# Minibinder design against an M48 family metallopeptidase from Eubacteriales

Target sequence: MRSWEDKNSMKKFTETEIAELKKLAKKYIPGRVAYYAALIPVSYGRIAIRCQKTRWGSCSQKGNLNFNCLLMKLPPEIIDYVVVHELCHRLQMNHSRLFWAEVEKVLPDYKKRRKWLKEFRF

Starting binder: DEEEREEARELALRLLRRFRRLDDRSARRFNRVSARLSPGARARLEARYARAVRAAKARMYELGGEIGGLDDDEIAEVLDRF

Co-folded model of the target and the binder:
Amino acid sequence: MRSWEDKNSMKKFTETEIAELKKLAKKYIPGRVAYYAALIPVSYGRIAIRCQKTRWGSCSQKGNLNFNCLLMKLPPEIIDYVVVHELCHRLQMNHSRLFWAEVEKVLPDYKKRRKWLKEFRF
Amino acid sequence: DEEEREEARELALRLLRRFRRLDDRSARRFNRVSARLSPGARARLEARYARAVRAAKARMYELGGEIGGLDDDEIAEVLDRF
């Protein structure tokens, strides 16, 4: 049976790399959020950059946004897709057809980006 | 005490995870039902469904905080993570 340490060996990033990704994300992501929030349009709360999570992002009911610093390893168009995804939760709270319609208004090619992200592996 | 708080937190997390599974299933069912409706009926159903989802999630945030002591970000990690 694999131990907790064996499972954590699949993490491929040092503390230094994570610190740099966090710094890059804090510099880059807020600008993309502001850009797309104006286009949708929607308001949002605070933005936080998190690391060590296996998840890409979240949007709380209050509009507080969280993004994984590992997004900085992804192509810019995929980062944008995650940003738009979380912002659209300001309009539709679950992943019904209504939600995806909002995403499509902003990113007509979202299905390609979603597929890319589903297939991505570090 | 601390043990009681941790048990309440675990209960709240379990309830939130159950809600997320139900919400996912309801979204899939909604998609199937709405696709078969006339444009007018669809628009009315869409409006009612969106309101219901919003209200239900607001209640789950309240319950997560009240039962589990969870903050907004912790609840969003369960209900609204991507």

All structures and outcomes here are computed rather than measured, with effects on binding read from predicted complexes.

## Helix 2 and the target's M93–R97 stretch

Trial 1 makes R42E+A58S in the starting binder and comes out far ahead in the prediction. Binder R42 sits near the like-charged target R97, whereas E42 makes no stable contact in this model. Binder A58 only grazes target Q61, and S58 hydrogen-bonds to it through its backbone. Binder D73 also gains a salt bridge to target R50. Relief of repulsion may help, but neither change is isolated. Both enter the template, the running best on which each trial builds.

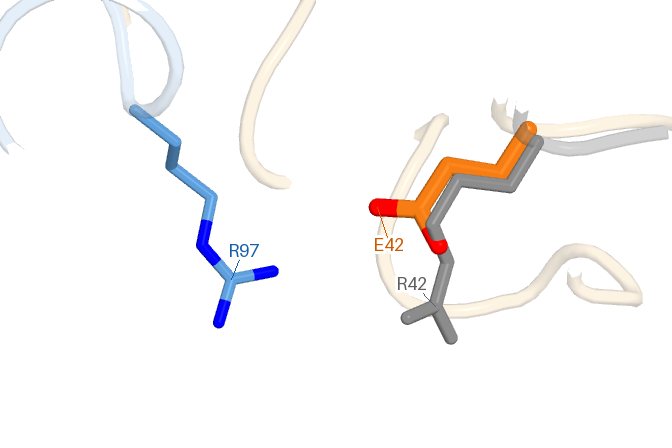
R42E beside target R97, with the old side chain gray, the new one orange and the target residue blue. Here and below, any dashes link polar atoms that lie close in one sampled model; the description keeps to bonds found in a majority of the models.

With K57Y in trial 2, the modelled interface improves. The lysine lies against target M93 and hydrogen-bonds to its backbone, while the tyrosine rests on both M93 and N94. Binder V53 and R54 lose contact with target M93, and binder R81 trades packing on target R55 for a backbone hydrogen bond to target H95. A broad ring plausibly covers this loop better than a flexible chain. Y57 joins the template.

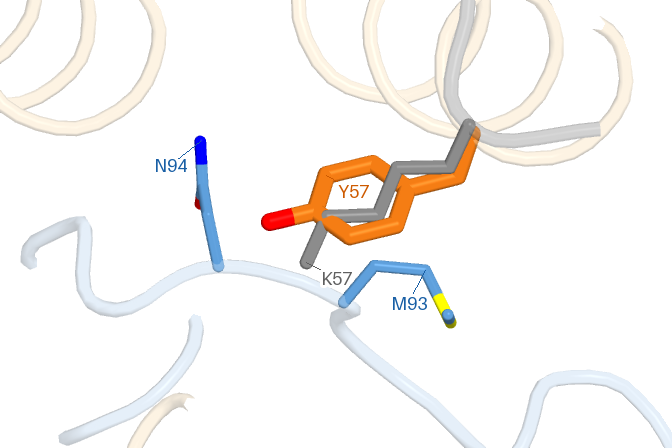
K57Y with target M93 and N94.

## Helix 3 and its flanking contacts

Trial 3, F30S+E77R, scores far below the template. On helix 1, binder F30 covers target S96, R97 and L98. On helix 3, binder E77 forms a salt bridge with target K53 and a hydrogen bond to target T54. Neither replacement holds a contact, and the binder shifts, losing interactions with target R46, W56 and H95. Lost aromatic packing or the reversed charge could be responsible.

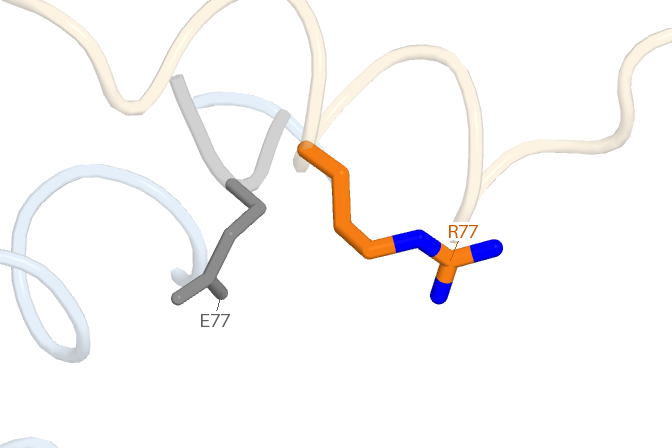
E77R, with the old binder laid onto the new pose and no target residue near enough to draw.

In trial 4, E77D scores about level with the template. The shorter acid leaves target K53 and T54 for a salt bridge and a backbone hydrogen bond to target R55. One basic partner apparently substitutes for another, and the template keeps E77.

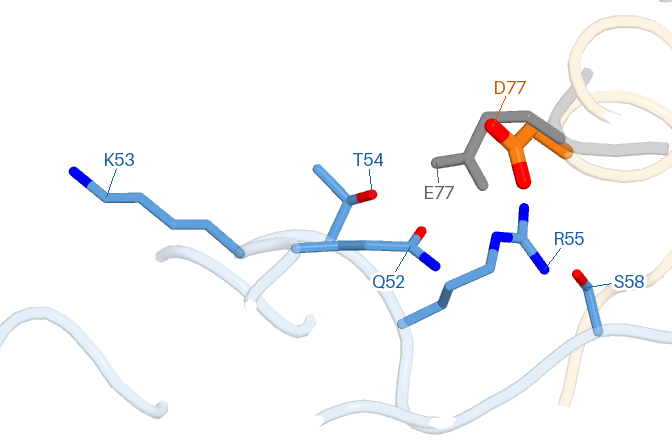
E77D among target K53, T54 and R55.

Trial 5 takes E77R alone, and the prediction hardly moves. The arginine approaches the like-charged target R50, but its backbone hydrogen-bonds to target R55. Since the reversal is tolerated, the loss in trial 3 points to F30S, alone or in combination with it.

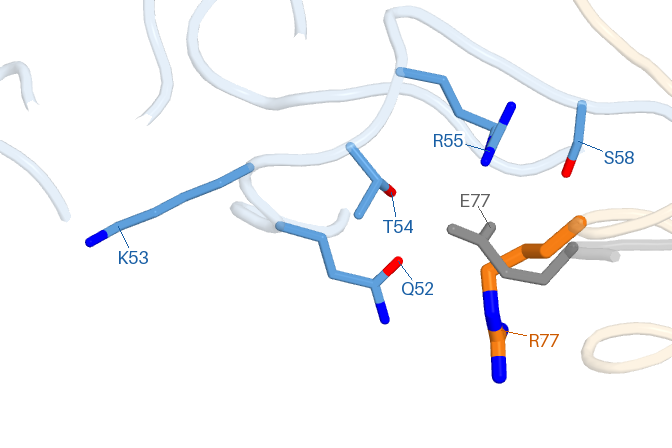
E77R among target K53, T54 and R55.

Y49L+F82Y, in trial 6, is far inferior by the score. In the template, binder Y49 on helix 2 hydrogen-bonds to target N94, and the terminal F82 nestles among target W56, Y81, V82, H85, E86 and L117. The variant cannot be placed reliably. Leucine lacks the hydrogen-bonding hydroxyl, and tyrosine brings one to a partly nonpolar pocket, so either change could be at fault.

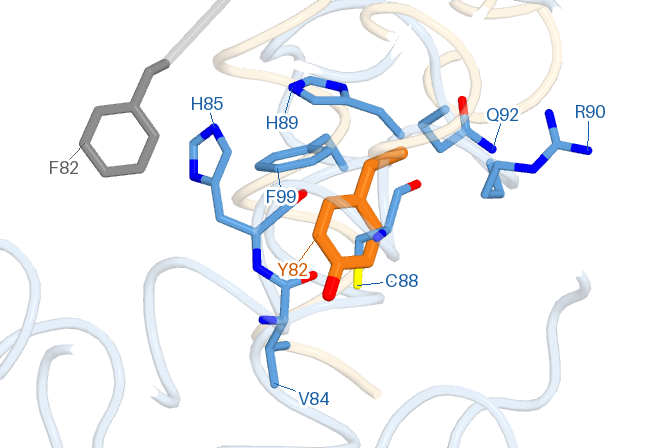
F82Y laid onto the template's pose, near target H85, H89 and F99.

Trial 7, E77A, ties roughly with the template and is not kept. Alanine gives up the contacts with target K53 and T54, but its backbone bonds to target R55, and binder D80 gains contact with target H89. The glutamate's salt bridge therefore seems dispensable.

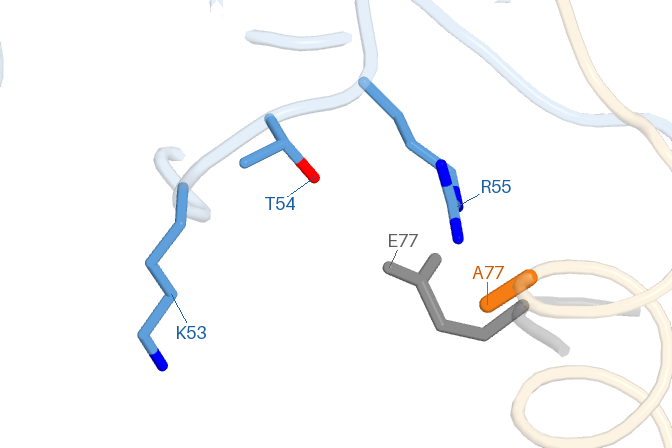
E77A beside target K53, T54 and R55.

Trial 8 combines R25L+D72A+A76S+E77Y, and the modelled interface deteriorates. Binder position 25 has no lasting target contact either way. Binder D72 lies against target S60 and K62, and A76 against S60, but their replacements only brush the target. Y77 leans on target R55 and bonds to it through the backbone, while binder F82 loses target Y81. Looser packing around S60 may contribute, though the changes are not separated.

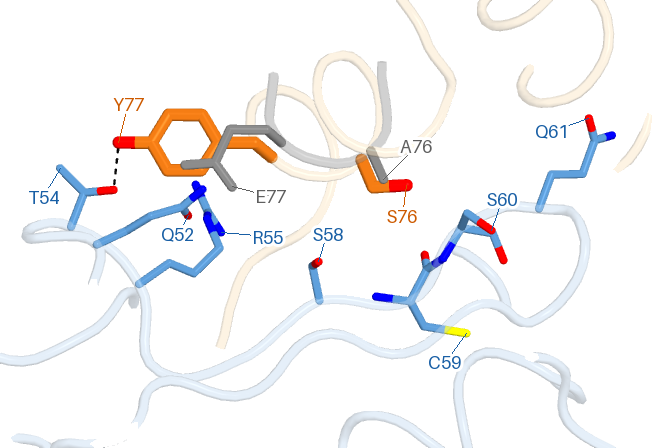
E77Y and A76S near target R55, S58 and S60.

## The target's M93–R97 stretch and the pocket at H85

In trial 9, Y57E+F82L comes out far behind in the prediction. Binder E57 keeps target M93 but not N94. Binder L82 touches target W56, G57 and H85, leaving much of the phenylalanine's pocket, and the backbone bond from binder R81 to target H95 disappears. Both changes remove an aromatic ring, and the cost cannot be assigned to either.

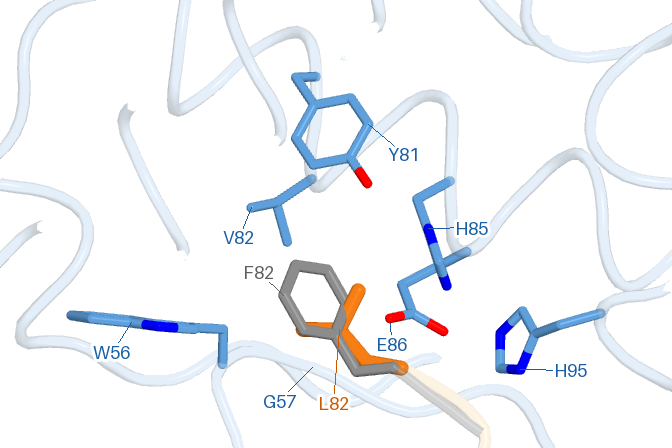
F82L among target W56, G57, V82 and H85.

Trial 10, S26G+Y57R, is far inferior by the score. Binder S26 only skims target N94, and glycine loses even that. R57, like the lysine and glutamate before it, reaches target M93 without N94. This fits a preference for the ring at position 57, although glycine may also destabilize helix 1.

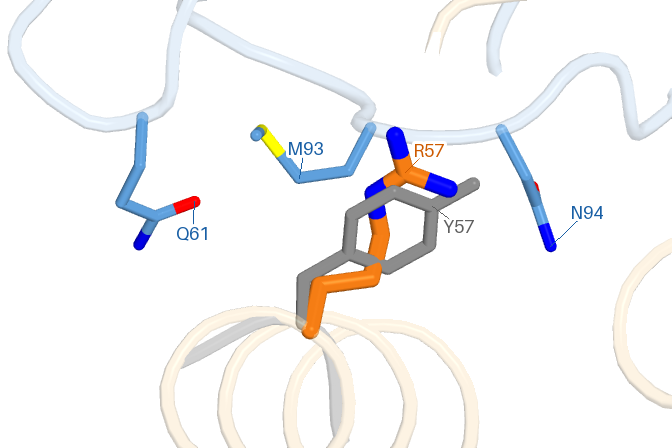
Y57R with target Q61, M93 and N94.

With A27L+N31W+D72W+F82W in trial 11, the modelled interface deteriorates sharply. In the template, binder A27 and N31 sit against target S96, and N31 hydrogen-bonds to the backbone of target R97. Binder D72 meets target S60 and K62, and F82 fills the pocket. Every replacement is larger, so crowding is plausible, but no dependable arrangement emerges to show where.

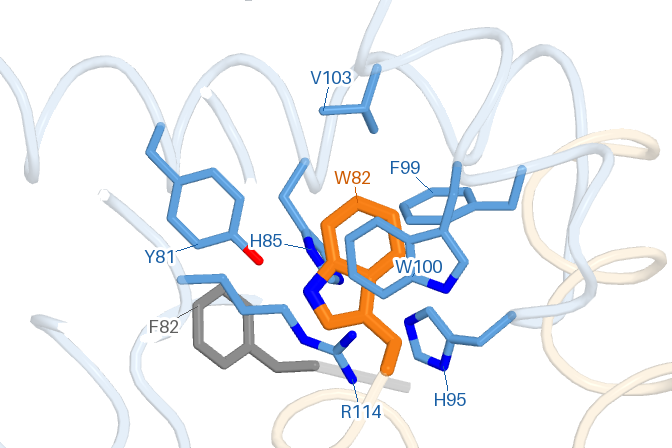
F82W laid onto the template's pose, near target Y81, H85 and W100.

Trial 12 makes N31E+E42Q and leaves the score essentially unchanged. Binder E31 loses the asparagine's contacts with target S96 and R97. Binder E42, which in the current template forms a salt bridge with R97, becomes a glutamine that scarcely reaches it. These polar contacts appear optional, and the template stays.

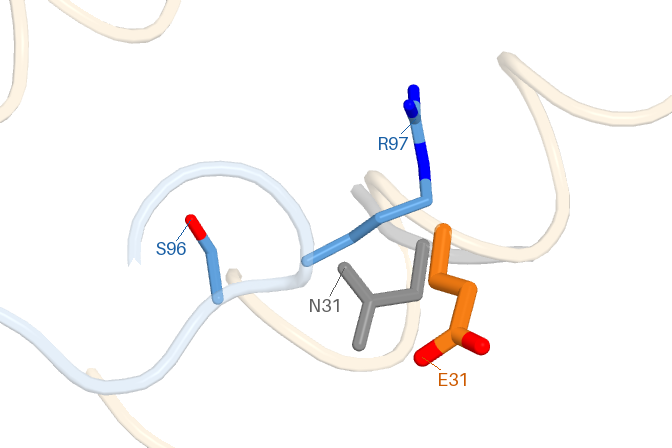
N31E beside target S96 and R97.

A27Y+N31W+E46W+S58W, in trial 13, scores far below the template. Large rings replace the compact binder residues facing target S96 and Q61, and binder E46 no longer offers its salt bridge to target R97. The prediction settles on no trustworthy complex. As in trial 11, bulk at positions 27 and 31 is a suspect but is not isolated.

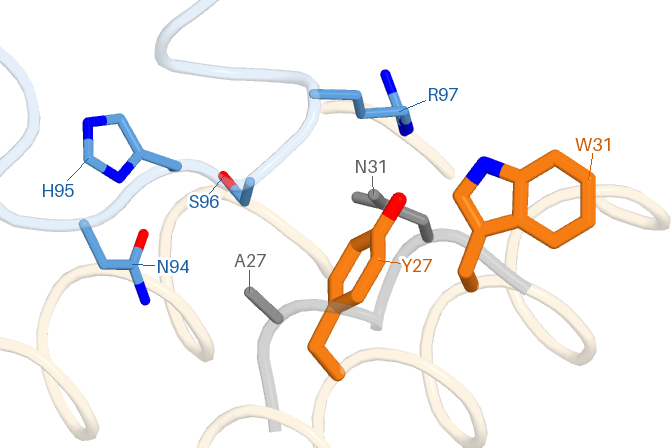
A27Y and N31W laid onto the template's pose, near target N94, S96 and R97.

## The target's T54–Q61 segment and the binder's tail

Trial 14 makes E77Y alone and falls far behind in the prediction. The tyrosine loses target K53 and T54 without finding a stable partner. The binder moves, separating its Y61 from target S60 and its F82 from target Y81 and H85. Since aspartate, arginine and alanine are tolerated, the rigid ring may be the difficulty. Context seems to matter, as Y77 reaches target R55 in trial 8, where the loss is smaller.

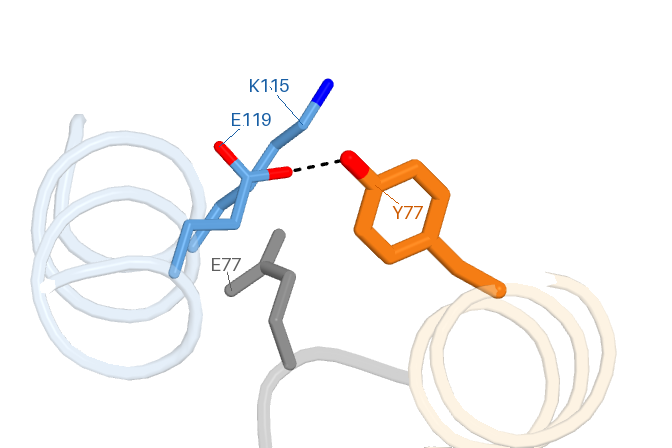
E77Y near target K115 and E119, with the old binder laid onto the new pose.

In trial 15, R20Y+A27P+N31G+Y61W is far inferior by the score. Binder R20 lies near the like-charged target R55, A27 and N31 face target S96, and Y61 covers target S60 and Q61, bonding to the latter's backbone. The variant's placement is too uncertain to read new contacts. Proline and glycine probably weaken helix 1, and tryptophan lacks the tyrosine's hydroxyl.

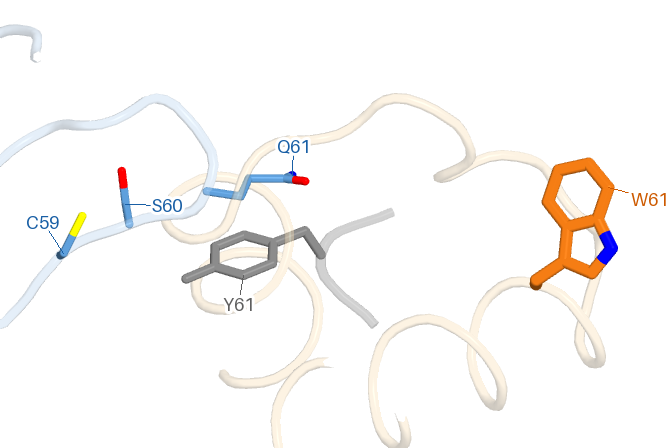
Y61W laid onto the template's pose, beside target C59, S60 and Q61.

Trial 16, R81K, scores on a par with the template and is not kept. Lysine retains the backbone hydrogen bond to target H95 but drops the arginine's contacts with target C59, H85, H89 and M93. Binder D72 exchanges packing on target S60 for a salt bridge with target K62. The arginine's additional contacts seem to add little.

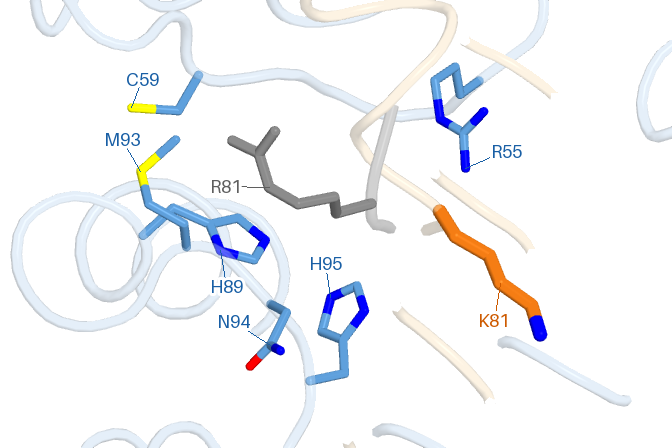
R81K among target C59, H89, M93 and H95.

Trial 17 brings together E42R+E77D+D80S+F82L and is superior by the score. Binder S80 gives up a salt bridge with target R55 but bonds to it through its own backbone, lies against R55 and target S58, and hydrogen-bonds to the backbone of target G57. Binder L82 pairs its backbone with that of target W56 and touches target V82 and H85, while D77 bonds to target T54 and R55. Binder R42 again faces the like-charged target R97, and R81 loses its bond to target H95.

Closer hydrogen bonding along the tail may outweigh those losses. E77D alone is neutral and F82L is part of a large loss in trial 9, so the credit belongs to the combination. All four changes enter the template.

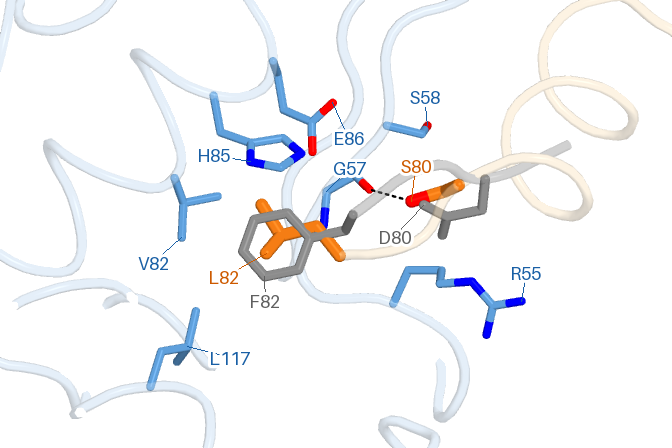
F82L and D80S with target R55, G57, S58, V82 and H85.

With S34A+Y61W+S80D+L82Q, trial 18 comes out far behind in the prediction. The changes remove binder S34, which hydrogen-bonds to target R97, and replace Y61 at target Q61 and S80 at target G57. They also put a polar amide where leucine meets target V82. No reliable complex is predicted, so the cause remains unresolved.

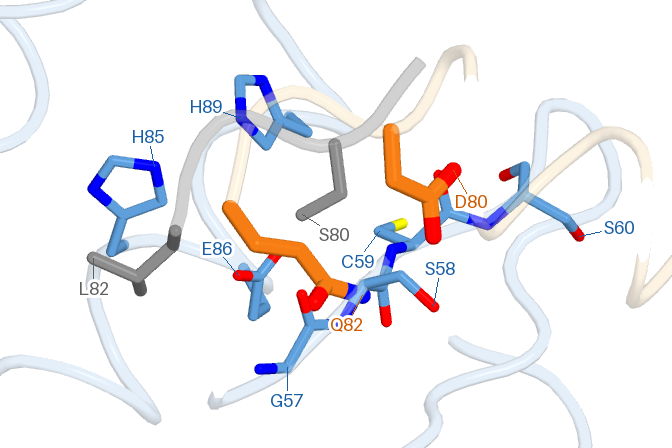
L82Q and S80D laid onto the template's pose, near target G57, S58 and H85.

## The whole interface

The best design comes from trial 17 and scores far above the start, with a confidently predicted interface. It carries K57Y+A58S+E77D+D80S+F82L, with position 42 back at arginine.

Final binder: DEEEREEARELALRLLRRFRRLDDRSARRFNRVSARLSPGARARLEARYARAVRAAYSRMYELGGEIGGLDDDEIADVLSRL

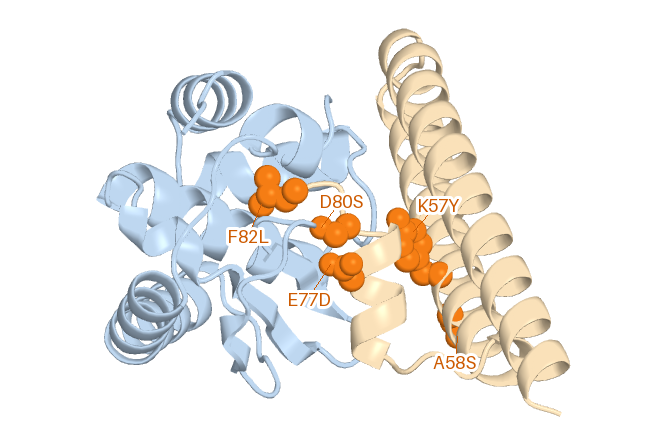
The final complex, with the target pale blue, the binder pale orange and side chains that differ from the start as orange spheres.

The predictions favor aromatic cover of the target's M93–L98 stretch, most clearly by binder Y57 and probably by F30. They also favor a tail that hydrogen-bonds along target T54–G57, as D77, S80 and L82 do together, ending in leucine or phenylalanine against target V82 and H85. Binder Y49, Y61, D72 and A76 look worth keeping, though they are changed only in groups.

Binder positions 42 and 77 accept either charge, and 81 accepts lysine. The predictions disfavor tyrosine at 77. On the weaker evidence of combined changes, they also disfavor bulky residues at 27 and 31, glycine or proline in helix 1, tryptophan at 61, and tyrosine, tryptophan or glutamine at 82.